The target is a carboxypeptidase regulatory-like domain-containing protein from Photobacterium.

Target sequence: MLKLTGTMIAATVLLSSPVMADLNLDVTPQNEGAWVKVSENGAPASNVTITTNVPGTGSFTTDEHGRAYVTIASNRSGSVKFRAMDVEGNLAYKSALISKDK

Starting nanobody, numbered sequentially along the chain: QVQLVESGGGLVQSGDSLRLSCTASGRISSIYFSGWYRQAPGKRRELVADIADTGNAVYADSVKGRFTISRDNTKDTVYLQMNSLKPEDTAVYYCNAVTDNLSYQYWGKGTQVTVSS

In silico complex, binder last:
Amino acid sequence: MLKLTGTMIAATVLLSSPVMADLNLDVTPQNEGAWVKVSENGAPASNVTITTNVPGTGSFTTDEHGRAYVTIASNRSGSVKFRAMDVEGNLAYKSALISKDK
Amino acid sequence: QVQLVESGGGLVQSGDSLRLSCTASGRISSIYFSGWYRQAPGKRRELVADIADTGNAVYADSVKGRFTISRDNTKDTVYLQMNSLKPEDTAVYYCNAVTDNLSYQYWGKGTQVTVSS
Repeated sequence: MLKLTGTMIAATVLLSSPVMADLNLDVTPQNEGAWVKVSENGAPASNVTITTNVPGTGSFTTDEHGRAYVTIASNRSGSVKFRAMDVEGNLAYKSALISKDK
Repeated sequence: QVQLVESGGGLVQSGDSLRLSCTASGRISSIYFSGWYRQAPGKRRELVADIADTGNAVYADSVKGRFTISRDNTKDTVYLQMNSLKPEDTAVYYCNAVTDNLSYQYWGKGTQVTVSS
């Protein structure tokens, strides 16, 4: 964990990841949506909030097996960025192509 | 690579407002997510708010209704409007950005916010 001192001006800029849970987000595309699966430190992660960068899609919560089905509100196929947020505020992201065959 | 510079921190009184800004520079293709975290002495860094390129935001429960995250994609800048500040909001505030490599987060150096009673 890199802890910055209380100075307003940055001292040495170190590129590091903060100490975080090993939050892993898997996305399996389906027609018009995706199955998501979240694990934390190798175990299913329940109560994880799943959102996307697609307006109108809303949010979804993983079940006791770490899974949720996300229905994408877009009318067109495209890359969707998924965001997982666990109850402690840890974030994970994943991109997937979601087909909207018409 | 990507450099993030925060501004707008300072010392204020309980009940005051502050607006933080975070501007990205360098070789930037797209910022898909950007947000604010904070860390008070002796505590874990915690999420404050995160906003997608399309405007979809999430907030920590402790700041809902008081803080608003927004972004200006033409300036590669993300903002945190902090209203009704409390001493408990005292922390170093860090911005981050997630670009094409969604497994990697760029971090700013932080800006101090101190709220006196």

All structures and binding effects here are computed by a model, not measured.

The first step evaluates F33Y in the binder's CDR1, which badly hurts predicted binding. In the starting design, F33 rests against the target's K81, R83 and Y93. Tyrosine adds only a hydroxyl, yet the model can no longer place the binder with confidence, perhaps because that spot has no room for an extra polar group. The starting design remains the incumbent, the best so far and the base for the next swap.

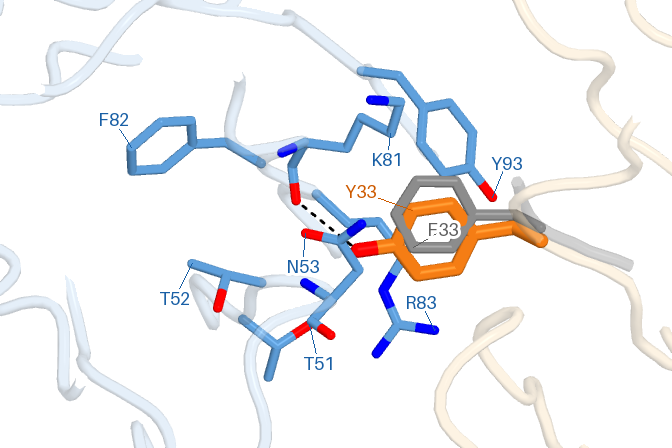
F33Y, with the old side chain in gray, the new one in orange and target residues, including K81, R83 and Y93, in blue. Throughout, dashed lines are the polar contacts of just the one model drawn; some don't hold up in repeat predictions, and the text doesn't count them.

When introduced into CDR2, D53Q is predicted to impair binding severely. The original aspartate hydrogen-bonds to the target's N53, and the variant has no reliable pose. Glutamine can form hydrogen bonds too, but it is longer and uncharged, so it may be a poor geometric or chemical substitute.

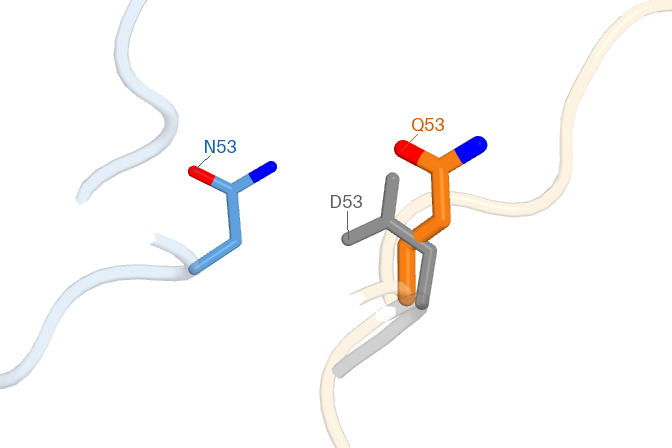
The binder's D53Q beside the target's N53.

Next come N56W and V58K together in CDR2; binding drops sharply, per the model. The binder's N56 hydrogen-bonds to the backbone of target T52 and, through its own backbone, to target R83, while V58 lies against the target's R83 and M85. With both swapped, no convincing complex emerges. A bulky tryptophan or a positive charge beside arginine could be responsible, but this step cannot separate them.

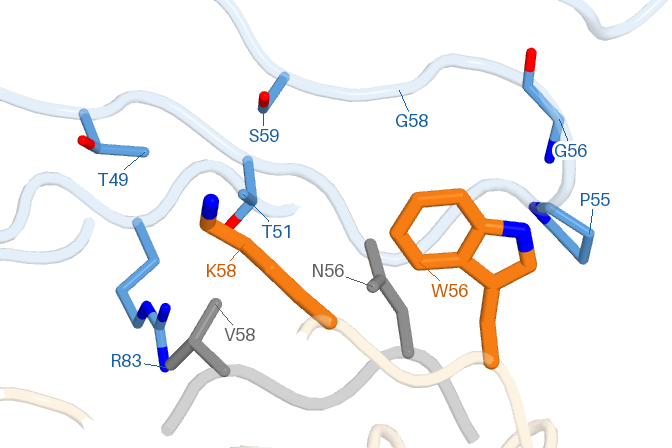
N56W and V58K, with target residues including T51, P55 and R83.

Back in CDR1, the model evaluates F33N and predicts much weaker binding. Asparagine is small and polar, and probably cannot replace the broad surface that phenylalanine offers to the target's Y93 ring and the long carbon stems of K81 and R83. The binder's placement becomes uncertain.

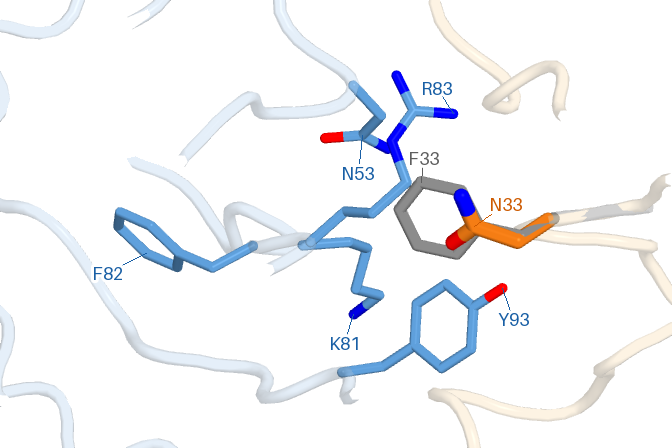
F33N near the target's K81, R83 and Y93.

Introduced into CDR3, L102N greatly impairs modelled binding. The leucine lies along a target strand, touching Y93, K94 and S95. Asparagine is similar in size but yields no dependable pose, which suggests that leucine's nonpolar character matters here.

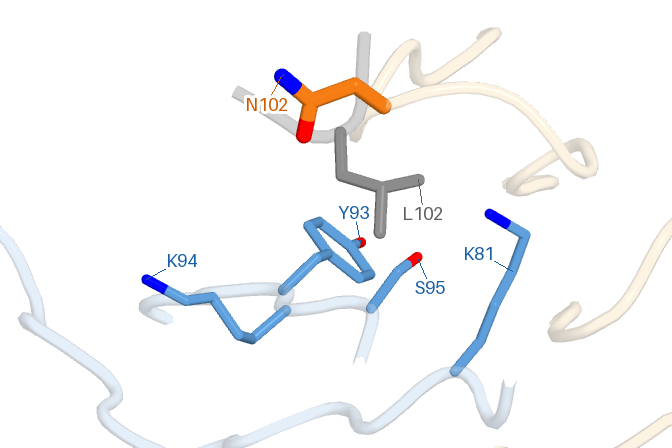
L102N alongside the target's K81, Y93, K94 and S95.

The next step tries D50S in CDR2; predicted binding falls steeply. D50 forms a salt bridge and a backbone hydrogen bond with target R83, hydrogen-bonds to target Y93 and touches target L91. Serine lacks the charge and has less reach, which likely unravels this network. The model finds no clear way to dock the variant.

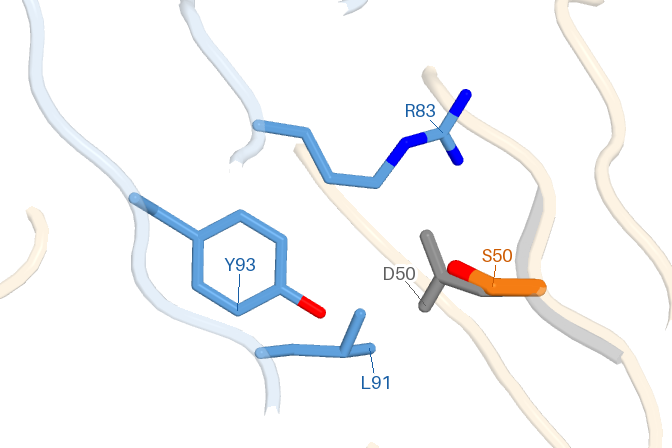
D50S with the target's R83, L91 and Y93.

Evaluated as a pair, F33R and T54P do heavy damage to predicted binding and leave the pose unresolved. In the incumbent, CDR2's T54 nestles against the target loop residues N53 and P55 and hydrogen-bonds to the N53 backbone. Proline has neither a hydroxyl nor a backbone NH to donate, while arginine at binder position 33 brings positive charge toward the target's K81 and R83. Either swap could account for the loss.

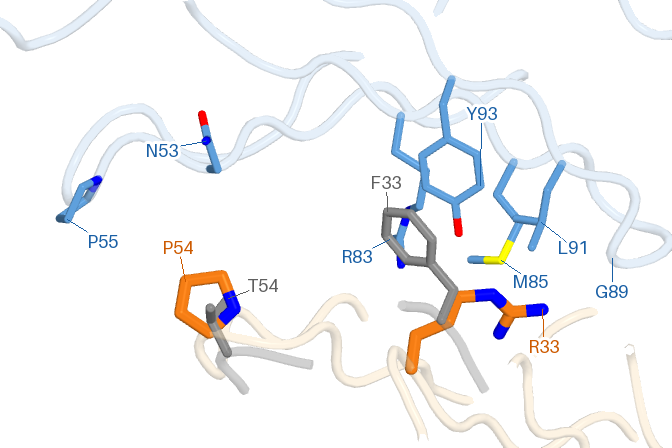
F33R and T54P, with target residues including N53, P55, R83 and Y93.

When D50F and V58R go into the binder together, binding is expected to be far weaker. The first removes the acid that pairs with target R83, and the second replaces a compact nonpolar neighbor of that arginine with a like charge. Both look unfavorable, though there is no trustworthy pose and neither can be singled out.

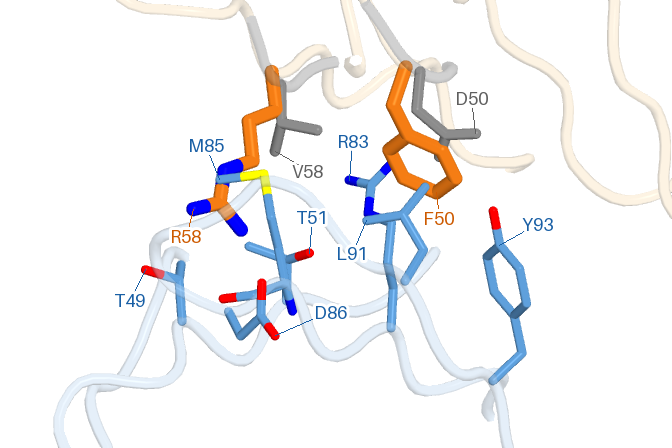
D50F and V58R, with target residues including R83, M85, L91 and Y93.

Y104T is tried in CDR3; binding rises, per the model. Neither the tyrosine nor the threonine keeps a steady contact with the target. The difference appears nearby, where the binder's N101 gains hydrogen bonds to the target's K81 and S95. A smaller residue at 104 may let the loop settle into a more useful shape. Y104T is carried forward in the new incumbent.

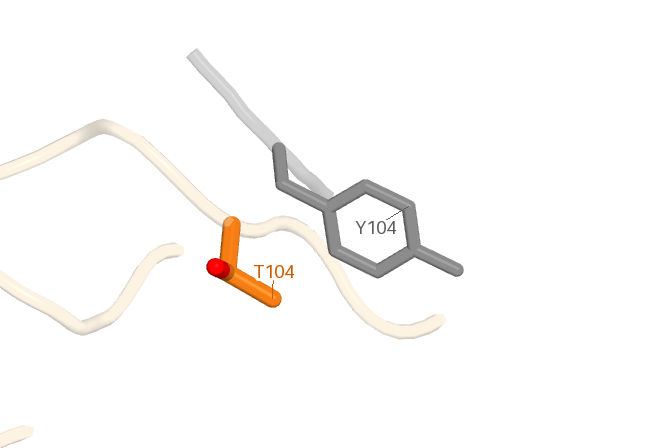
Y104T, with no target residue close enough to be drawn.

Evaluating N101T on this incumbent gives a large loss in predicted binding. The swap removes the asparagine that has just connected with the target's K81 and S95, and the model no longer settles on a pose. Threonine is polar too, but its shorter, branched side chain probably cannot reach both partners.

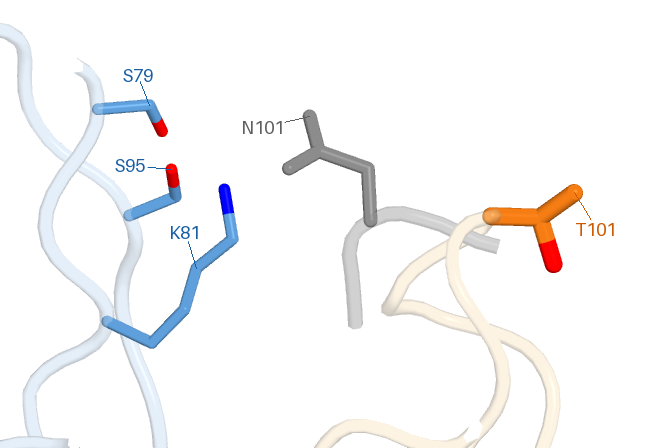
N101T near the target's S79, K81 and S95.

Placed in CDR2, D53I strongly impairs computed binding. Isoleucine's side chain cannot reproduce the aspartate's hydrogen bond to target N53, and the complex becomes uncertain. Together with the glutamine result, this hints that the position favors a short polar group, possibly an acidic one.

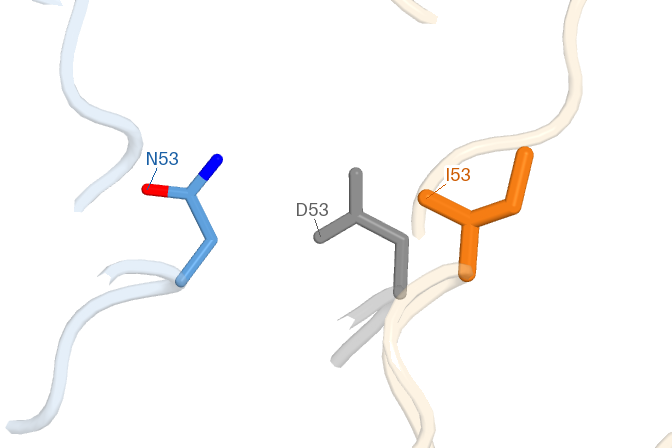
The binder's D53I next to the target's N53.

The following step tries Q105M in CDR3; modelled binding drops a long way. Glutamine only grazes target Y93, whereas methionine settles against it. However, the binder's N101 loses its hydrogen bonds to the target's K81 and S95. The added packing seems to cost more elsewhere in the loop than it earns locally, and the incumbent keeps Q105.

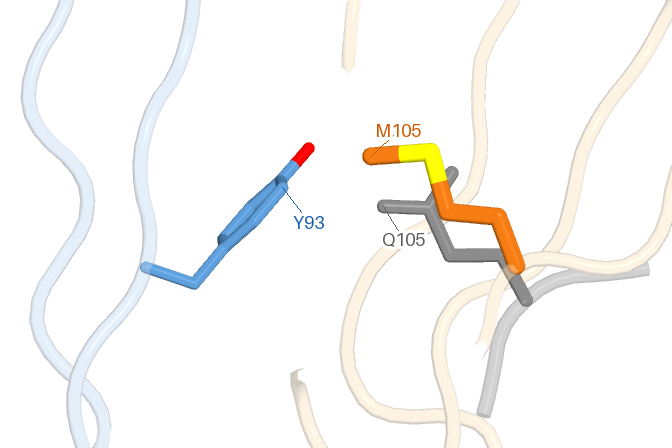
Q105M beside the target's Y93.

Binding is next evaluated for A52S in CDR2, which is predicted to help. Serine sits against target N53, just as alanine does. Nearby, the binder's N56 gives up its hydrogen bond to the backbone of target T52 and picks up contact with target T51. The added hydroxyl may nudge the loop into a better fit, though this exchange does not clearly explain the gain. A52S joins Y104T in the incumbent.

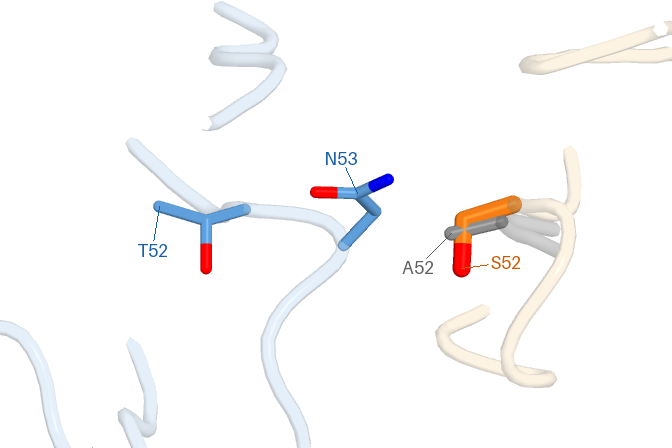
A52S with the target's T52 and N53.

When introduced into this updated binder, F33L severely weakens predicted binding. Leucine keeps the position hydrophobic, yet no firm pose results. Being nonpolar is apparently not enough for the patch formed by the target's K81, R83 and Y93, which may need the flat face of a ring.

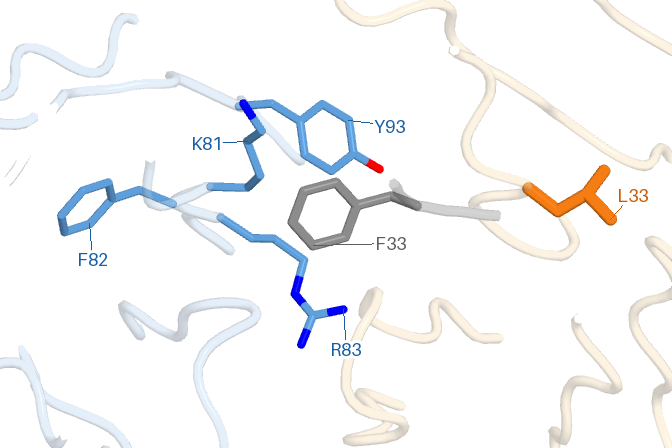
F33L among the target's K81, F82, R83 and Y93.

S30I in CDR1 and V98H in CDR3 are tried together; binding improves, according to the model. Binder position 30 has no lasting contact with the target before or after. At 98, histidine takes over valine's contact with target Y93, and its ring might suit the tyrosine better. An indirect effect of the isoleucine is also possible, so neither swap gets the credit alone. Both enter the incumbent.

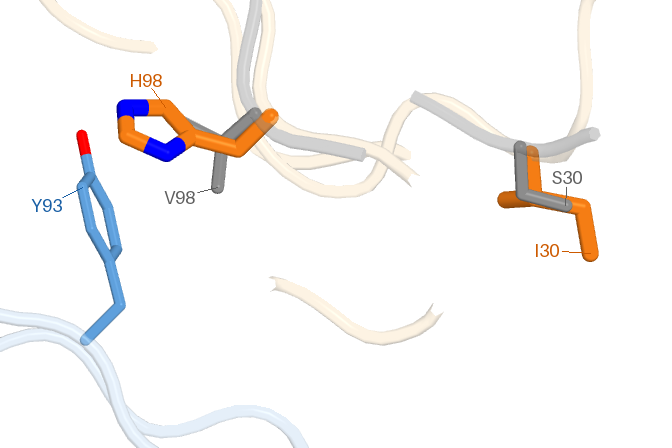
S30I and V98H, with the target's Y93.

The model then evaluates L102H, which hurts predicted binding a great deal. In the incumbent, L102 now touches the target's K81 as well as Y93, K94 and S95. Histidine holds on to Y93 and K94 but loses the others, suggesting that a flat, more polar ring fits this surface less well than a branched hydrocarbon.

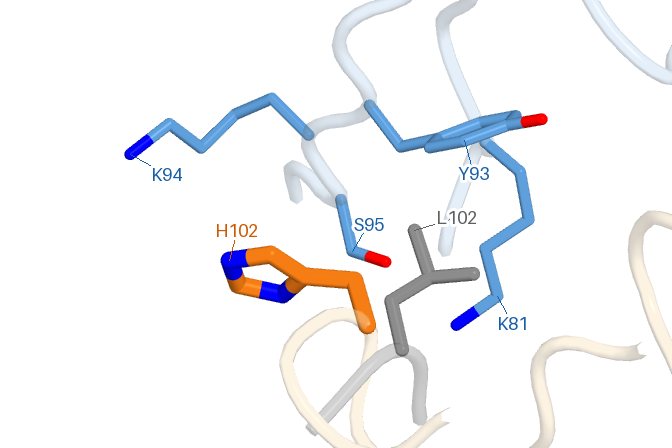
L102H with the target's K81, Y93, K94 and S95.

Swapped into CDR2, D50E is predicted to impair binding drastically. Glutamate preserves the negative charge that pairs with target R83, but the binder can no longer be positioned reliably. Aspartate also fits against the target's L91 and Y93 and hydrogen-bonds to the latter, so an extra methylene probably throws this arrangement out of alignment.

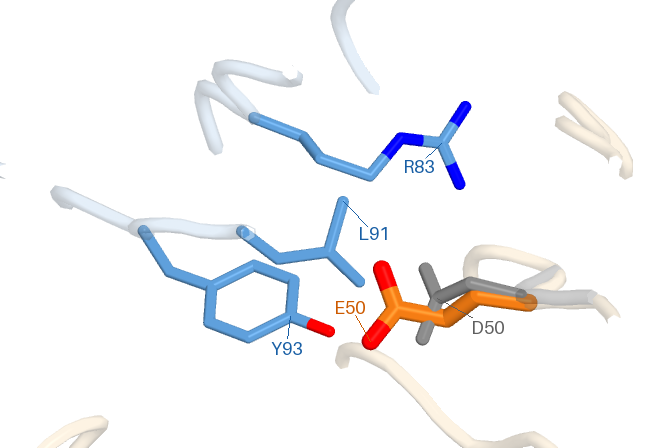
D50E near the target's R83, L91 and Y93.

Another step tries L102G; binding drops, per the model, though less steeply than with histidine. Without a side chain, the position merely brushes target Y93 and loses the target's K81, K94 and S95. The binder's N101 gains some packing against target S95, which may soften the loss. Leucine stays.

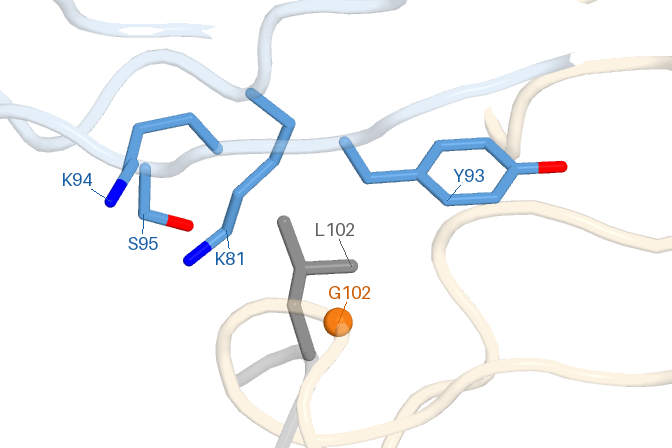
L102G alongside the target's K81, Y93, K94 and S95.

Evaluated together, F33W and Y59D leave predicted binding far worse, with no credible pose. Tryptophan may be too large for phenylalanine's place against the target's K81, R83 and Y93. The binder's Y59, in CDR2, has only a glancing contact with target M85, but replacing it with an acid could disturb the nanobody itself. The two effects cannot be told apart, and the incumbent stands.

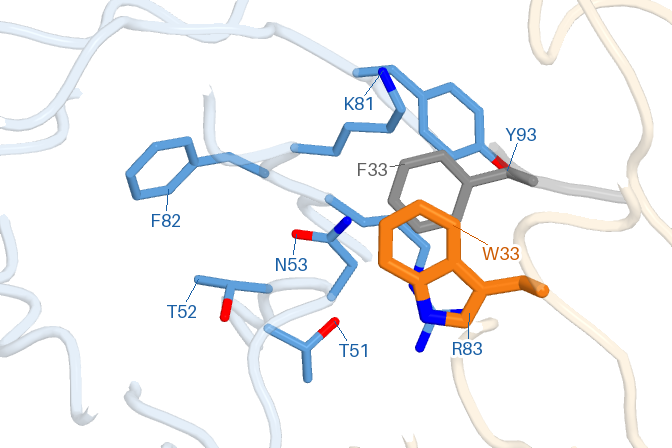
F33W, with target residues including K81, R83 and Y93.

The best design overall carries S30I, A52S, V98H and Y104T. It is predicted to bind far better than the starting nanobody, and the model is confident in its interface.

Final sequence: QVQLVESGGGLVQSGDSLRLSCTASGRISIIYFSGWYRQAPGKRRELVADISDTGNAVYADSVKGRFTISRDNTKDTVYLQMNSLKPEDTAVYYCNAHTDNLSTQYWGKGTQVTVSS

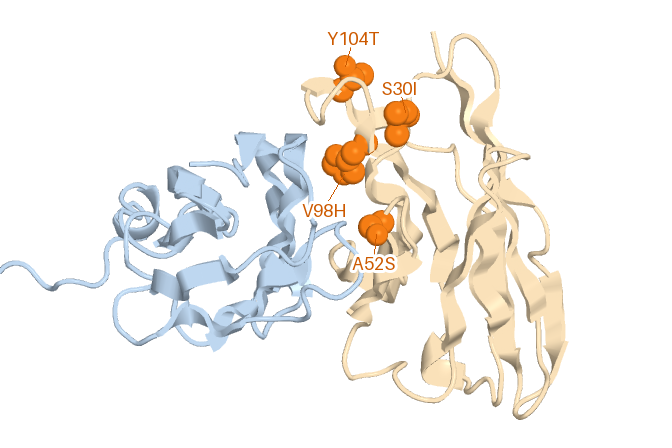
The whole final complex, with the target in pale blue, the binder in pale orange and the side chains that differ from the start as orange spheres.

The predictions favor a binder that closely fits the target strands bearing K81, R83 and Y93. At the center are the binder's F33, a plain aromatic ring, and D50, a short acid paired with target R83. In CDR3, they favor a branched nonpolar leucine at 102 and an asparagine at 101 positioned to hydrogen-bond with the target's K81 and S95. Beside target N53, they favor a small serine at binder position 52 and an aspartate at 53.

The binder's T54 and N56 add hydrogen bonds, and V58 and H98 add packing, although these positions were changed only in paired swaps and their individual needs are less certain. Residues without steady contacts count too: threonine at 104 appears to help by letting N101 engage.

The predictions argue against changing the size or polarity of the central binder residues, even through swaps as mild as F33Y or D50E. They also disfavor gaining a contact at the expense of N101's hydrogen bonds and, more tentatively, bringing positive charge near the target's K81 and R83. The modelled gains come from adjusting the surroundings while leaving the central contacts intact.